Mutations at the interface of a minibinder with ribosomal protein bS6

The surface covered on the small ribosomal subunit protein bS6 from Pseudomonadota is a face of β-strands and the loops beside it. Aliphatic and aromatic side chains lie there among several arginines and a glutamate. The binder is a 66-residue miniprotein of three helices.

Target sequence: MRHYEIVFLVHPDQSEQVPAMIERYRSSIEGADGKIHRLEDWGRRQLAYQINKVHKAHYVLMNIECGQETLDEIENAFRFNDAVIRHLTIRRDEAVTEPSPLAKSKEEREERSERRPPASSESESQESADEDEAESDDAEG

Starting binder sequence: DSAYEEIKKFFEEELKELEESGDIKNARKAKAALRFFEKYGKELFKAYSPAEVFAIIDEIIARLNQ

A model of the two together, with the target as the first chain:
Amino acid sequence: MRHYEIVFLVHPDQSEQVPAMIERYRSSIEGADGKIHRLEDWGRRQLAYQINKVHKAHYVLMNIECGQETLDEIENAFRFNDAVIRHLTIRRDEAVTEPSPLAKSKEEREERSERRPPASSESESQESADEDEAESDDAEG
Amino acid sequence: DSAYEEIKKFFEEELKELEESGDIKNARKAKAALRFFEKYGKELFKAYSPAEVFAIIDEIIARLNQ
Repeated sequence: MRHYEIVFLVHPDQSEQVPAMIERYRSSIEGADGKIHRLEDWGRRQLAYQINKVHKAHYVLMNIECGQETLDEIENAFRFNDAVIRHLTIRRDEAVTEPSPLAKSKEEREERSERRPPASSESESQESADEDEAESDDAEG
Repeated sequence: DSAYEEIKKFFEEELKELEESGDIKNARKAKAALRFFEKYGKELFKAYSPAEVFAIIDEIIARLNQ
């Protein structure tokens, strides 16, 4: 088994499929004795240039440990899923388990605020679950 | 090393496709992304994983071209 870091980008109109995609890949990985060492949903982020006429994409990051057959299944799934507009797979020498700084800066809760303008919550919600990994929780006090 | 070359190749291929299609505006942005990666990529790997670097470059180039 080898370690891989995978980022895949989902068309923003198809963001609702992301949880199901993640569970499907998790089943393929873990069903073949693989492991997911880090999985982060980075939400919709701007692209440097348009892909398929969109300016944003839903980013998902995975650091996995799997065999070649599992990797091939996942990459085929990306290729045949029109919702996945870009993906990149990079082999790593070791597992990555530390949360990404990008997950913190994005603060995944952007839609939890009832589409209402967030009052002060975005500055506070940054501390939520990952205070140890990205920064100290000083920003929350 | 191989992560650096993989990302560089990715941007090179995207730039080539945009140039061949005549999409000058997006080709310019892809070229800026490639140049930024060539200049700062190895330094960014000291603090970020390859996929993180990839996303950082997208965001920086997007902000510069807003």

Binder helix 3 runs across the strands, from target Ile90 and Glu5, past Trp42 and Tyr59, to the loop bearing Leu47, Ala48 and Tyr49. Helices 1 and 2 gather around target Tyr49, and helix 1 also reaches target Arg86 and Ile90. All structures and binding effects here are computed, not measured, and may be mistaken. Each mutant is made from and compared with the reference, the best design so far, which is initially the starting binder.

1. A33T replaces a helix 2 alanine that only grazes target Ala48 and Tyr49. The mutation is predicted to be neutral and is not kept. Threonine rests against Tyr49, while binder Glu52 loses its hydrogen bond to target Ser100. There seems to be room for a slightly larger side chain, but little reward.

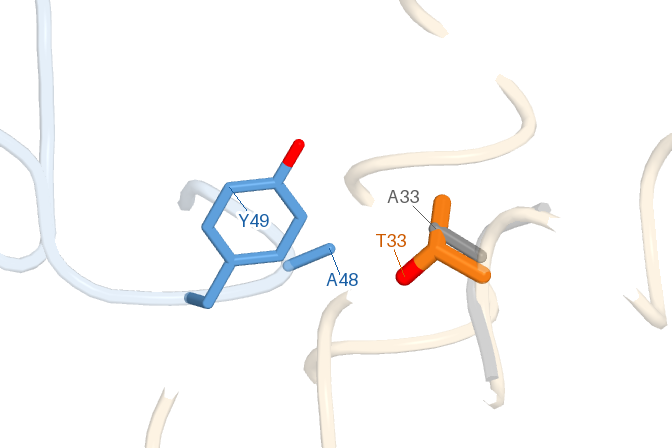
A33T beside target Ala48 and Tyr49, with the old binder laid onto the new pose, the old side chain gray, the new one orange and target residues blue. Only one of the repeated predictions is pictured each time, with dashes for its possible hydrogen bonds; only those that persist from model to model count as bonds in the text.

2. P50K, A51I and E52A alter the start of helix 3. Pro50 lies against target Ile90 and Arg92, and Ala51 against Glu5 and Val7. Glu52 forms a salt bridge with target Arg38 and contacts Trp42, Ser100 and Leu102. Computed binding goes down sharply, and the reference stands. The mutant cannot be placed reliably on the target, so its contacts offer no explanation and no single mutation can be blamed.

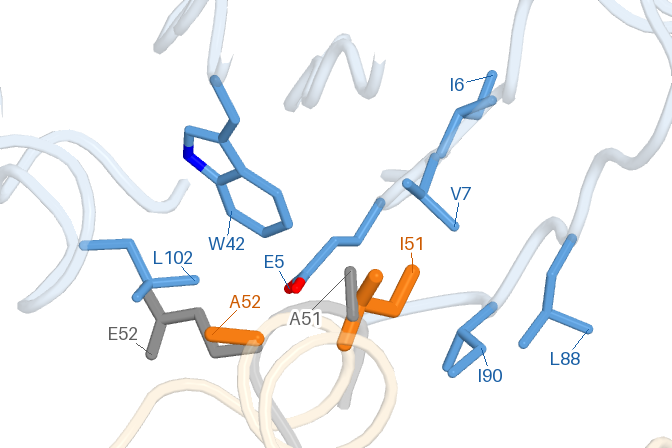
A51I and E52A with target Glu5, Val7, Trp42, Ile90 and Leu102.

3. E6R and E17M change helix 1 residues with no persistent hold on the target, while A51G removes the methyl group that meets target Glu5 and Val7. This mutant ranks better and becomes the reference, carrying all three mutations forward. Arg6 lies along target Leu88 and hydrogen-bonds to the Thr89 backbone, whereas Met17 stays disengaged. Gly51 keeps the backbone hydrogen bond to target Glu5, and binder Phe54 now reaches Val7. Either the added reach of helix 1 or a closer seating of helix 3 could account for the gain.

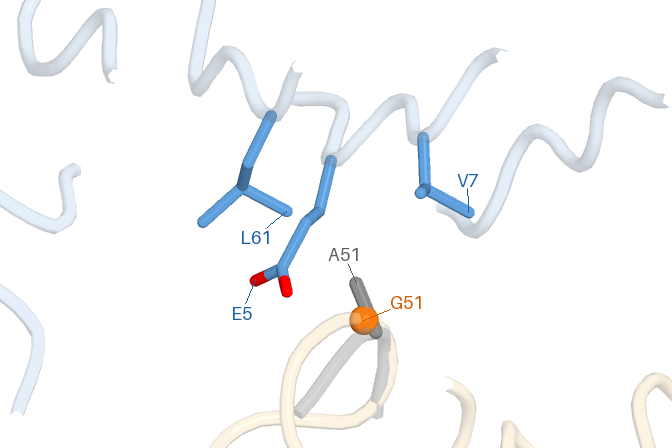
A51G with target Glu5, Val7 and Leu61.

4. R6Y, N26Q and S49D come together. Arg6 contacts target Leu88 and Thr89, Asn26 in helix 2 meets Tyr49 and Gln50, and Ser49, in the loop before helix 3, hydrogen-bonds to Glu5 and Arg38. Predicted affinity is lower, and the mutant is set aside. Tyr6 and Gln26 both preserve hydrogen bonds to the target backbone, though Gln26 leaves Tyr49. Asp49 pairs with target Arg38 and Arg92 but sits near the negative Glu5, and binder Glu52 loses its bridge to Arg38. Repulsion and competition among these acids are plausible costs.

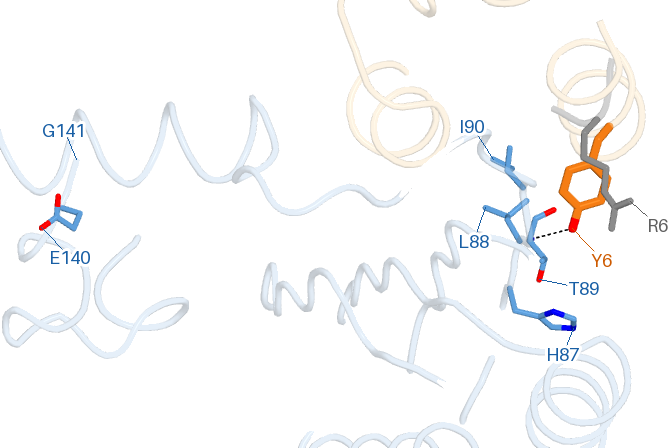
R6Y with target His87, Leu88, Thr89 and Ile90.

5. A30W enlarges a helix 2 alanine that sits against target Tyr49. It is predicted to be strongly deleterious and is dropped. Tryptophan touches both Ala48 and Tyr49, but binder Glu14 no longer rests on Tyr49, nor Asn26 on target Gln50. The indole probably crowds the residues that enclose this target loop.

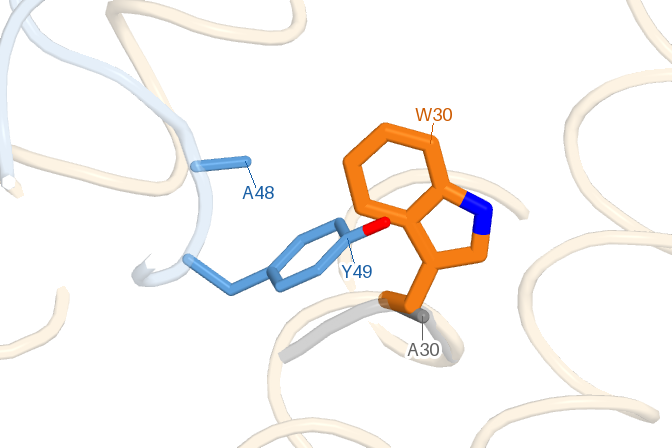
A30W beside target Ala48 and Tyr49, with the old binder superimposed on the new pose.

6. K29L exchanges another helix 2 neighbour of target Tyr49. Computed binding is essentially unchanged, so Lys29 stays. Leucine leans on the same tyrosine, which suggests that the contact uses the hydrocarbon part of lysine and does not need its charge.

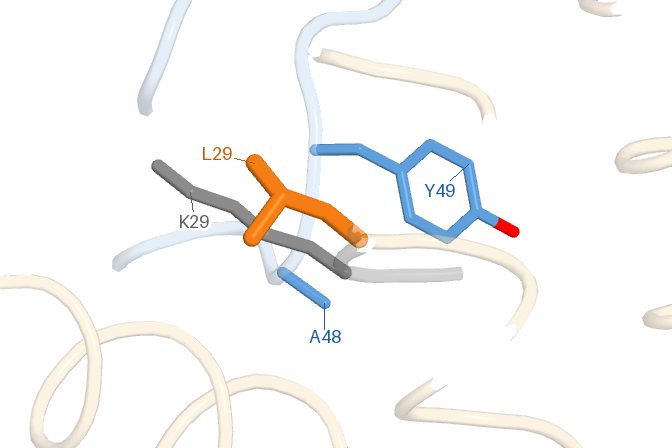
K29L with target Ala48 and Tyr49.

7. F54Y, D58T and E59Q all fall in helix 3. Phe54 contacts target Val7, Arg86 and Leu88. Asp58 touches target Leu47, hydrogen-bonds to Tyr59 and the Ala48 backbone, and pairs with Arg86, while Glu59 pairs with Arg45. The mutant ranks worse and is not retained. Tyr54 loses contact with Arg86, and although Thr58 and Gln59 still make hydrogen bonds, both salt bridges disappear. The lost charge pairs or the added hydroxyl in a nonpolar patch may be responsible, but their effects cannot be separated.

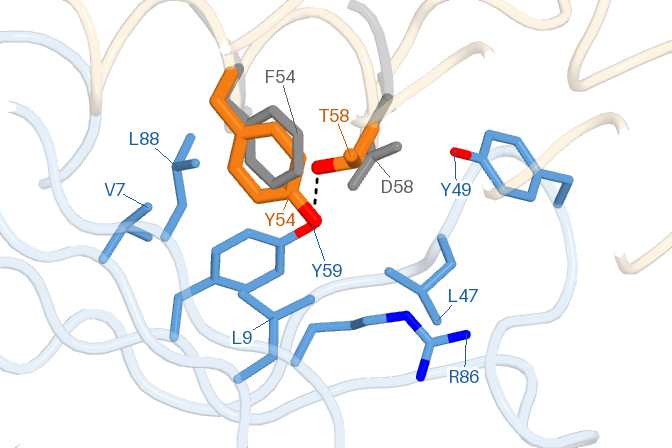
D58T and F54Y with target Val7, Leu47, Tyr59, Arg86 and Leu88.

8. E52W, F54Q and Q66H replace the partner of target Arg38, the ring over target Val7 and Leu88, and a terminal residue that brushes target Gln46. Predicted affinity is far lower, leaving the reference in place. No dependable bound structure emerges. Removing a salt bridge and a hydrophobic contact at once is a possible cause, but there are no new contacts to check it against.

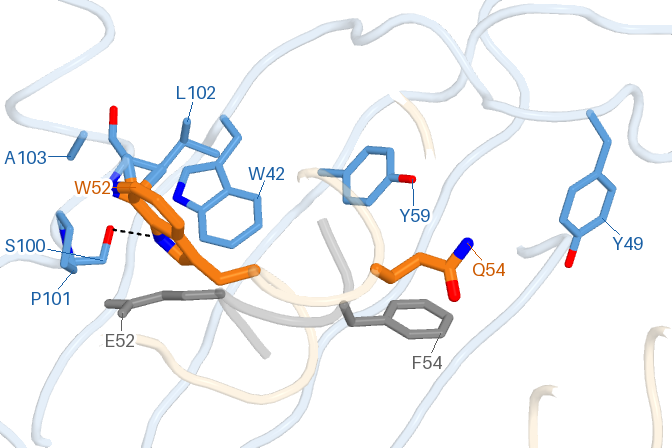
E52W and F54Q with target Trp42, Tyr49, Tyr59, Ser100 and Leu102.

9. E14H, A30W and Q66N are combined. Glu14 in helix 1 hydrogen-bonds to target Tyr49 and bridges to Arg86, Ala30 adjoins Tyr49, and Gln66 skims Gln46. Computed binding goes down steeply, and none is kept. His14 touches Tyr49 without either polar interaction, Trp30 meets Tyr49 and Arg86, and Asn66 makes no lasting contact. Binder Leu18 loses target Tyr49 and Asn26 loses Gln50. Since A30W alone carries a large penalty, the cost of changing Glu14 remains unknown.

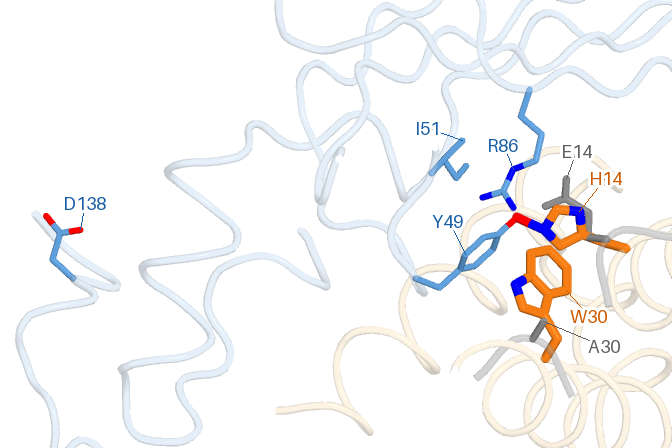
E14H and A30W with target Tyr49, Ile51 and Arg86.

10. R6Y, now alone, replaces the arginine beside target Leu88 and Thr89. The mutant ranks about level with the reference, which keeps Arg6. Tyrosine preserves the backbone hydrogen bond and spreads over Leu88, Thr89 and Ile90, while binder Phe54 loses target Val7. The decline in mutant 4 therefore probably involves N26Q or S49D.

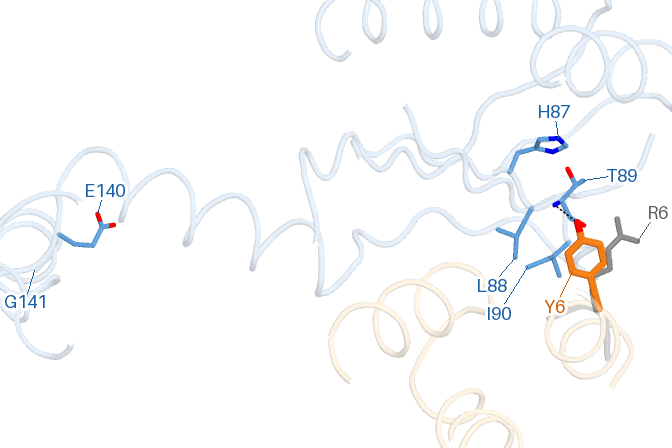
R6Y beside the target segment from His87 to Ile90.

11. A30Y puts a phenol ring in place of the methyl group facing target Tyr49. The result ranks far worse and is discarded. Tyr30 contacts target Ala48 and Tyr49, and binder Asn65 gains a hydrogen bond to the Ala48 backbone. However, binder Asn26 releases Gln50 and Lys29 leaves Tyr49. As with tryptophan, a large ring appears to make its contacts at the expense of its neighbours.

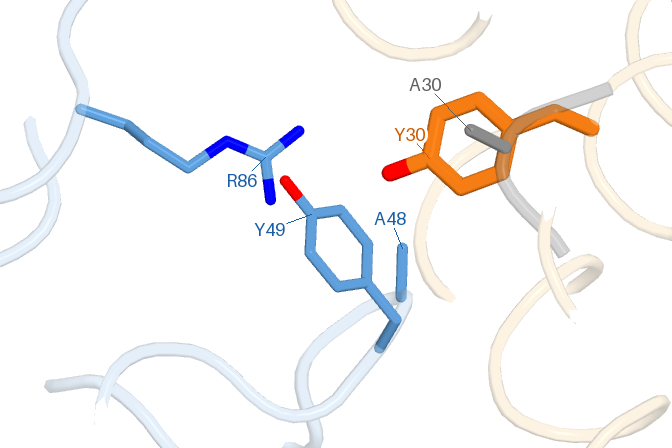
A30Y with target Ala48, Tyr49 and Arg86.

12. E59Y removes the helix 3 carboxylate paired with target Arg45. The mutation is predicted to be deleterious, and Glu59 remains. Tyrosine scarcely reaches Arg45, and binder Phe10, Phe54 and Ala62 lose contact with target Leu88, Arg86 and Gln46, respectively. The salt bridge probably helps to seat the helix, a reading consistent with the glutamine in mutant 7.

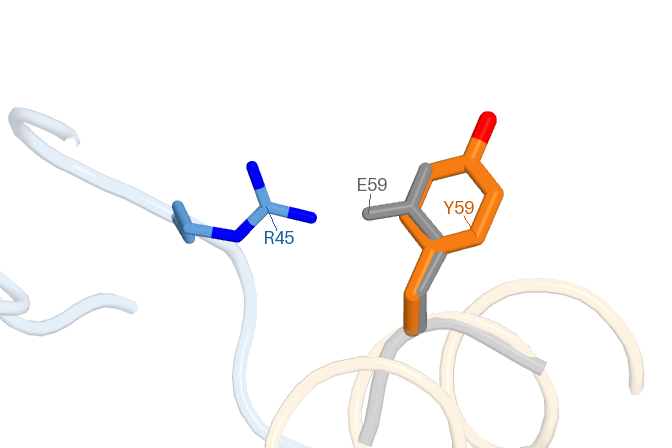
E59Y with target Arg45.

13. E14D, A30I and A55Q affect one residue in each helix. Glu14 engages target Tyr49 and Arg86, Ala30 faces Tyr49, and Ala55 nestles against Trp42 and Tyr59. Predicted affinity is much lower, so the reference holds. The replacements keep all these contacts, and Gln55 adds target Leu102, so the contacts do not explain the drop. Crowding at either former alanine is one possibility.

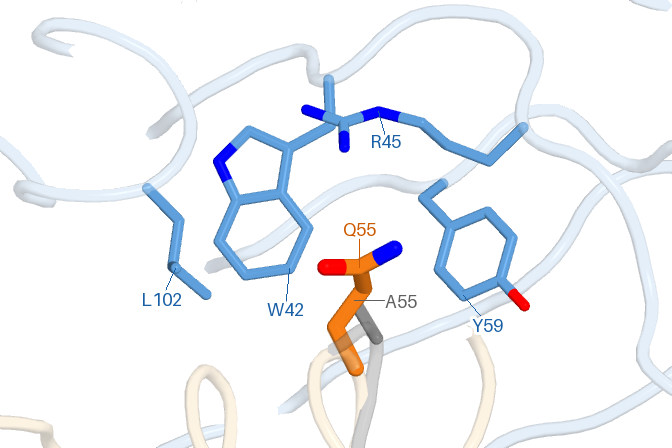
A55Q with target Trp42, Arg45, Tyr59 and Leu102.

14. K29H, A62G and R63M change the lysine against target Tyr49 and two residues late in helix 3, where Ala62 touches target Gln46 and Arg63 has no regular partner. Together they are predicted to be neutral and are not carried forward. His29 still meets Tyr49, while Gly62 and Met63 make only glancing contacts. Binder Asp58 and Asn65 gain hydrogen bonds to the target Ala48 backbone, perhaps offsetting the lost methyl group.

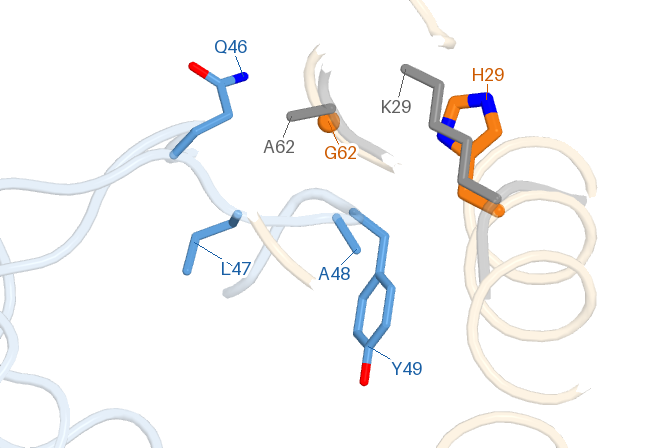
A62G and K29H with target Gln46, Leu47, Ala48 and Tyr49.

15. P50R replaces the proline that opens helix 3 against target Ile90 and Arg92. Computed binding goes down by a wide margin, and proline is retained. Arg50 touches the same residues but brings a positive charge close to Arg92. Repulsion is a likely cause, possibly with the loss of a rigid helix start, and both could apply to the lysine in mutant 2.

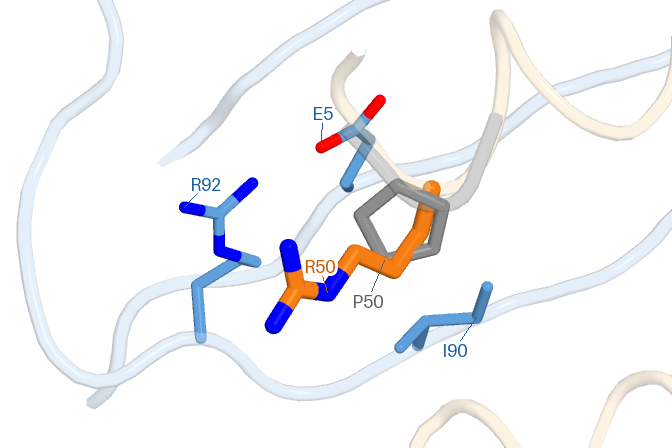
P50R with target Glu5, Ile90 and Arg92.

16. D58M replaces the helix 3 aspartate that touches target Leu47, hydrogen-bonds to Ala48 and Tyr59, and pairs with Arg86. Predicted affinity is far higher, and the mutant becomes the reference. Methionine gives up the polar side-chain interactions but lies along target Leu47, Ala48 and Tyr49, with a hydrogen bond between its backbone and that of Ala48. Binder Phe54 trades target Arg86 for Leu9, Arg6 gains Ile90, and Glu52 loses its hydrogen bond to Ser100. A flexible nonpolar chain probably fits this loop well and avoids the cost of stripping water from a carboxylate. The shorter, polar threonine in mutant 7 offers no such packing.

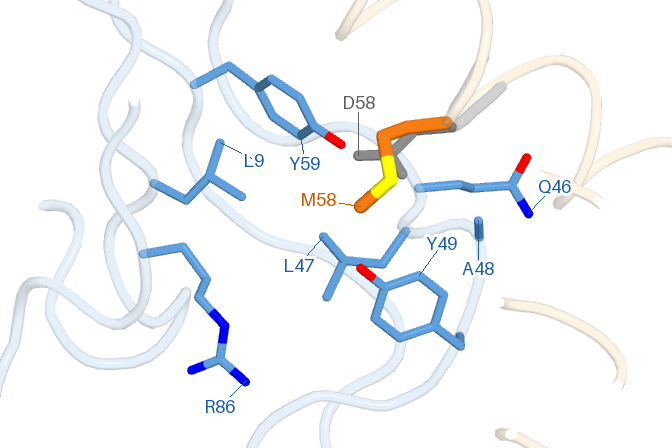
D58M with target Leu9, Leu47, Ala48, Tyr49, Tyr59 and Arg86.

The best design overall is mutant 16, which carries E6R, E17M, A51G and D58M and ranks far better than the starting binder. Its interface is predicted with confidence.

Final binder sequence: DSAYERIKKFFEEELKMLEESGDIKNARKAKAALRFFEKYGKELFKAYSPGEVFAIIMEIIARLNQ

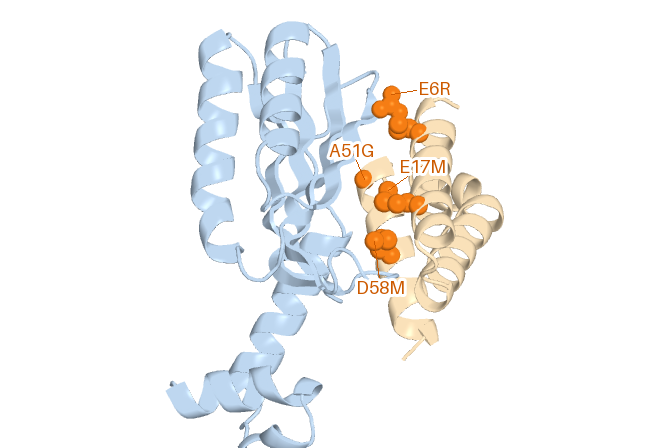
The whole final complex, with the target pale blue, the binder pale orange and side chains that differ from the start as orange spheres.

On this surface, the predictions favor a binder that lays helix 3 across the strands and closely encloses the target Tyr49 loop. Single mutations give the clearest guidance: a long nonpolar side chain such as methionine at binder position 58, a small one at 30, proline at 50, and an acid at 59 facing target Arg45. Glu14, Glu52, Phe54 and small residues at 51 and 55 also carry the modelled interface, although their support comes only from combined mutations. Binder position 6 accepts arginine or tyrosine, and positions 29 and 33 tolerate the replacements tried. The predictions disfavor large rings at 30, a positive charge at 50 beside target Arg92 and, less certainly, an acid at 49 beside target Glu5. Salt bridges need judging individually, since computed binding favors keeping the one at binder position 59 and exchanging the one at 58 for hydrophobic contact.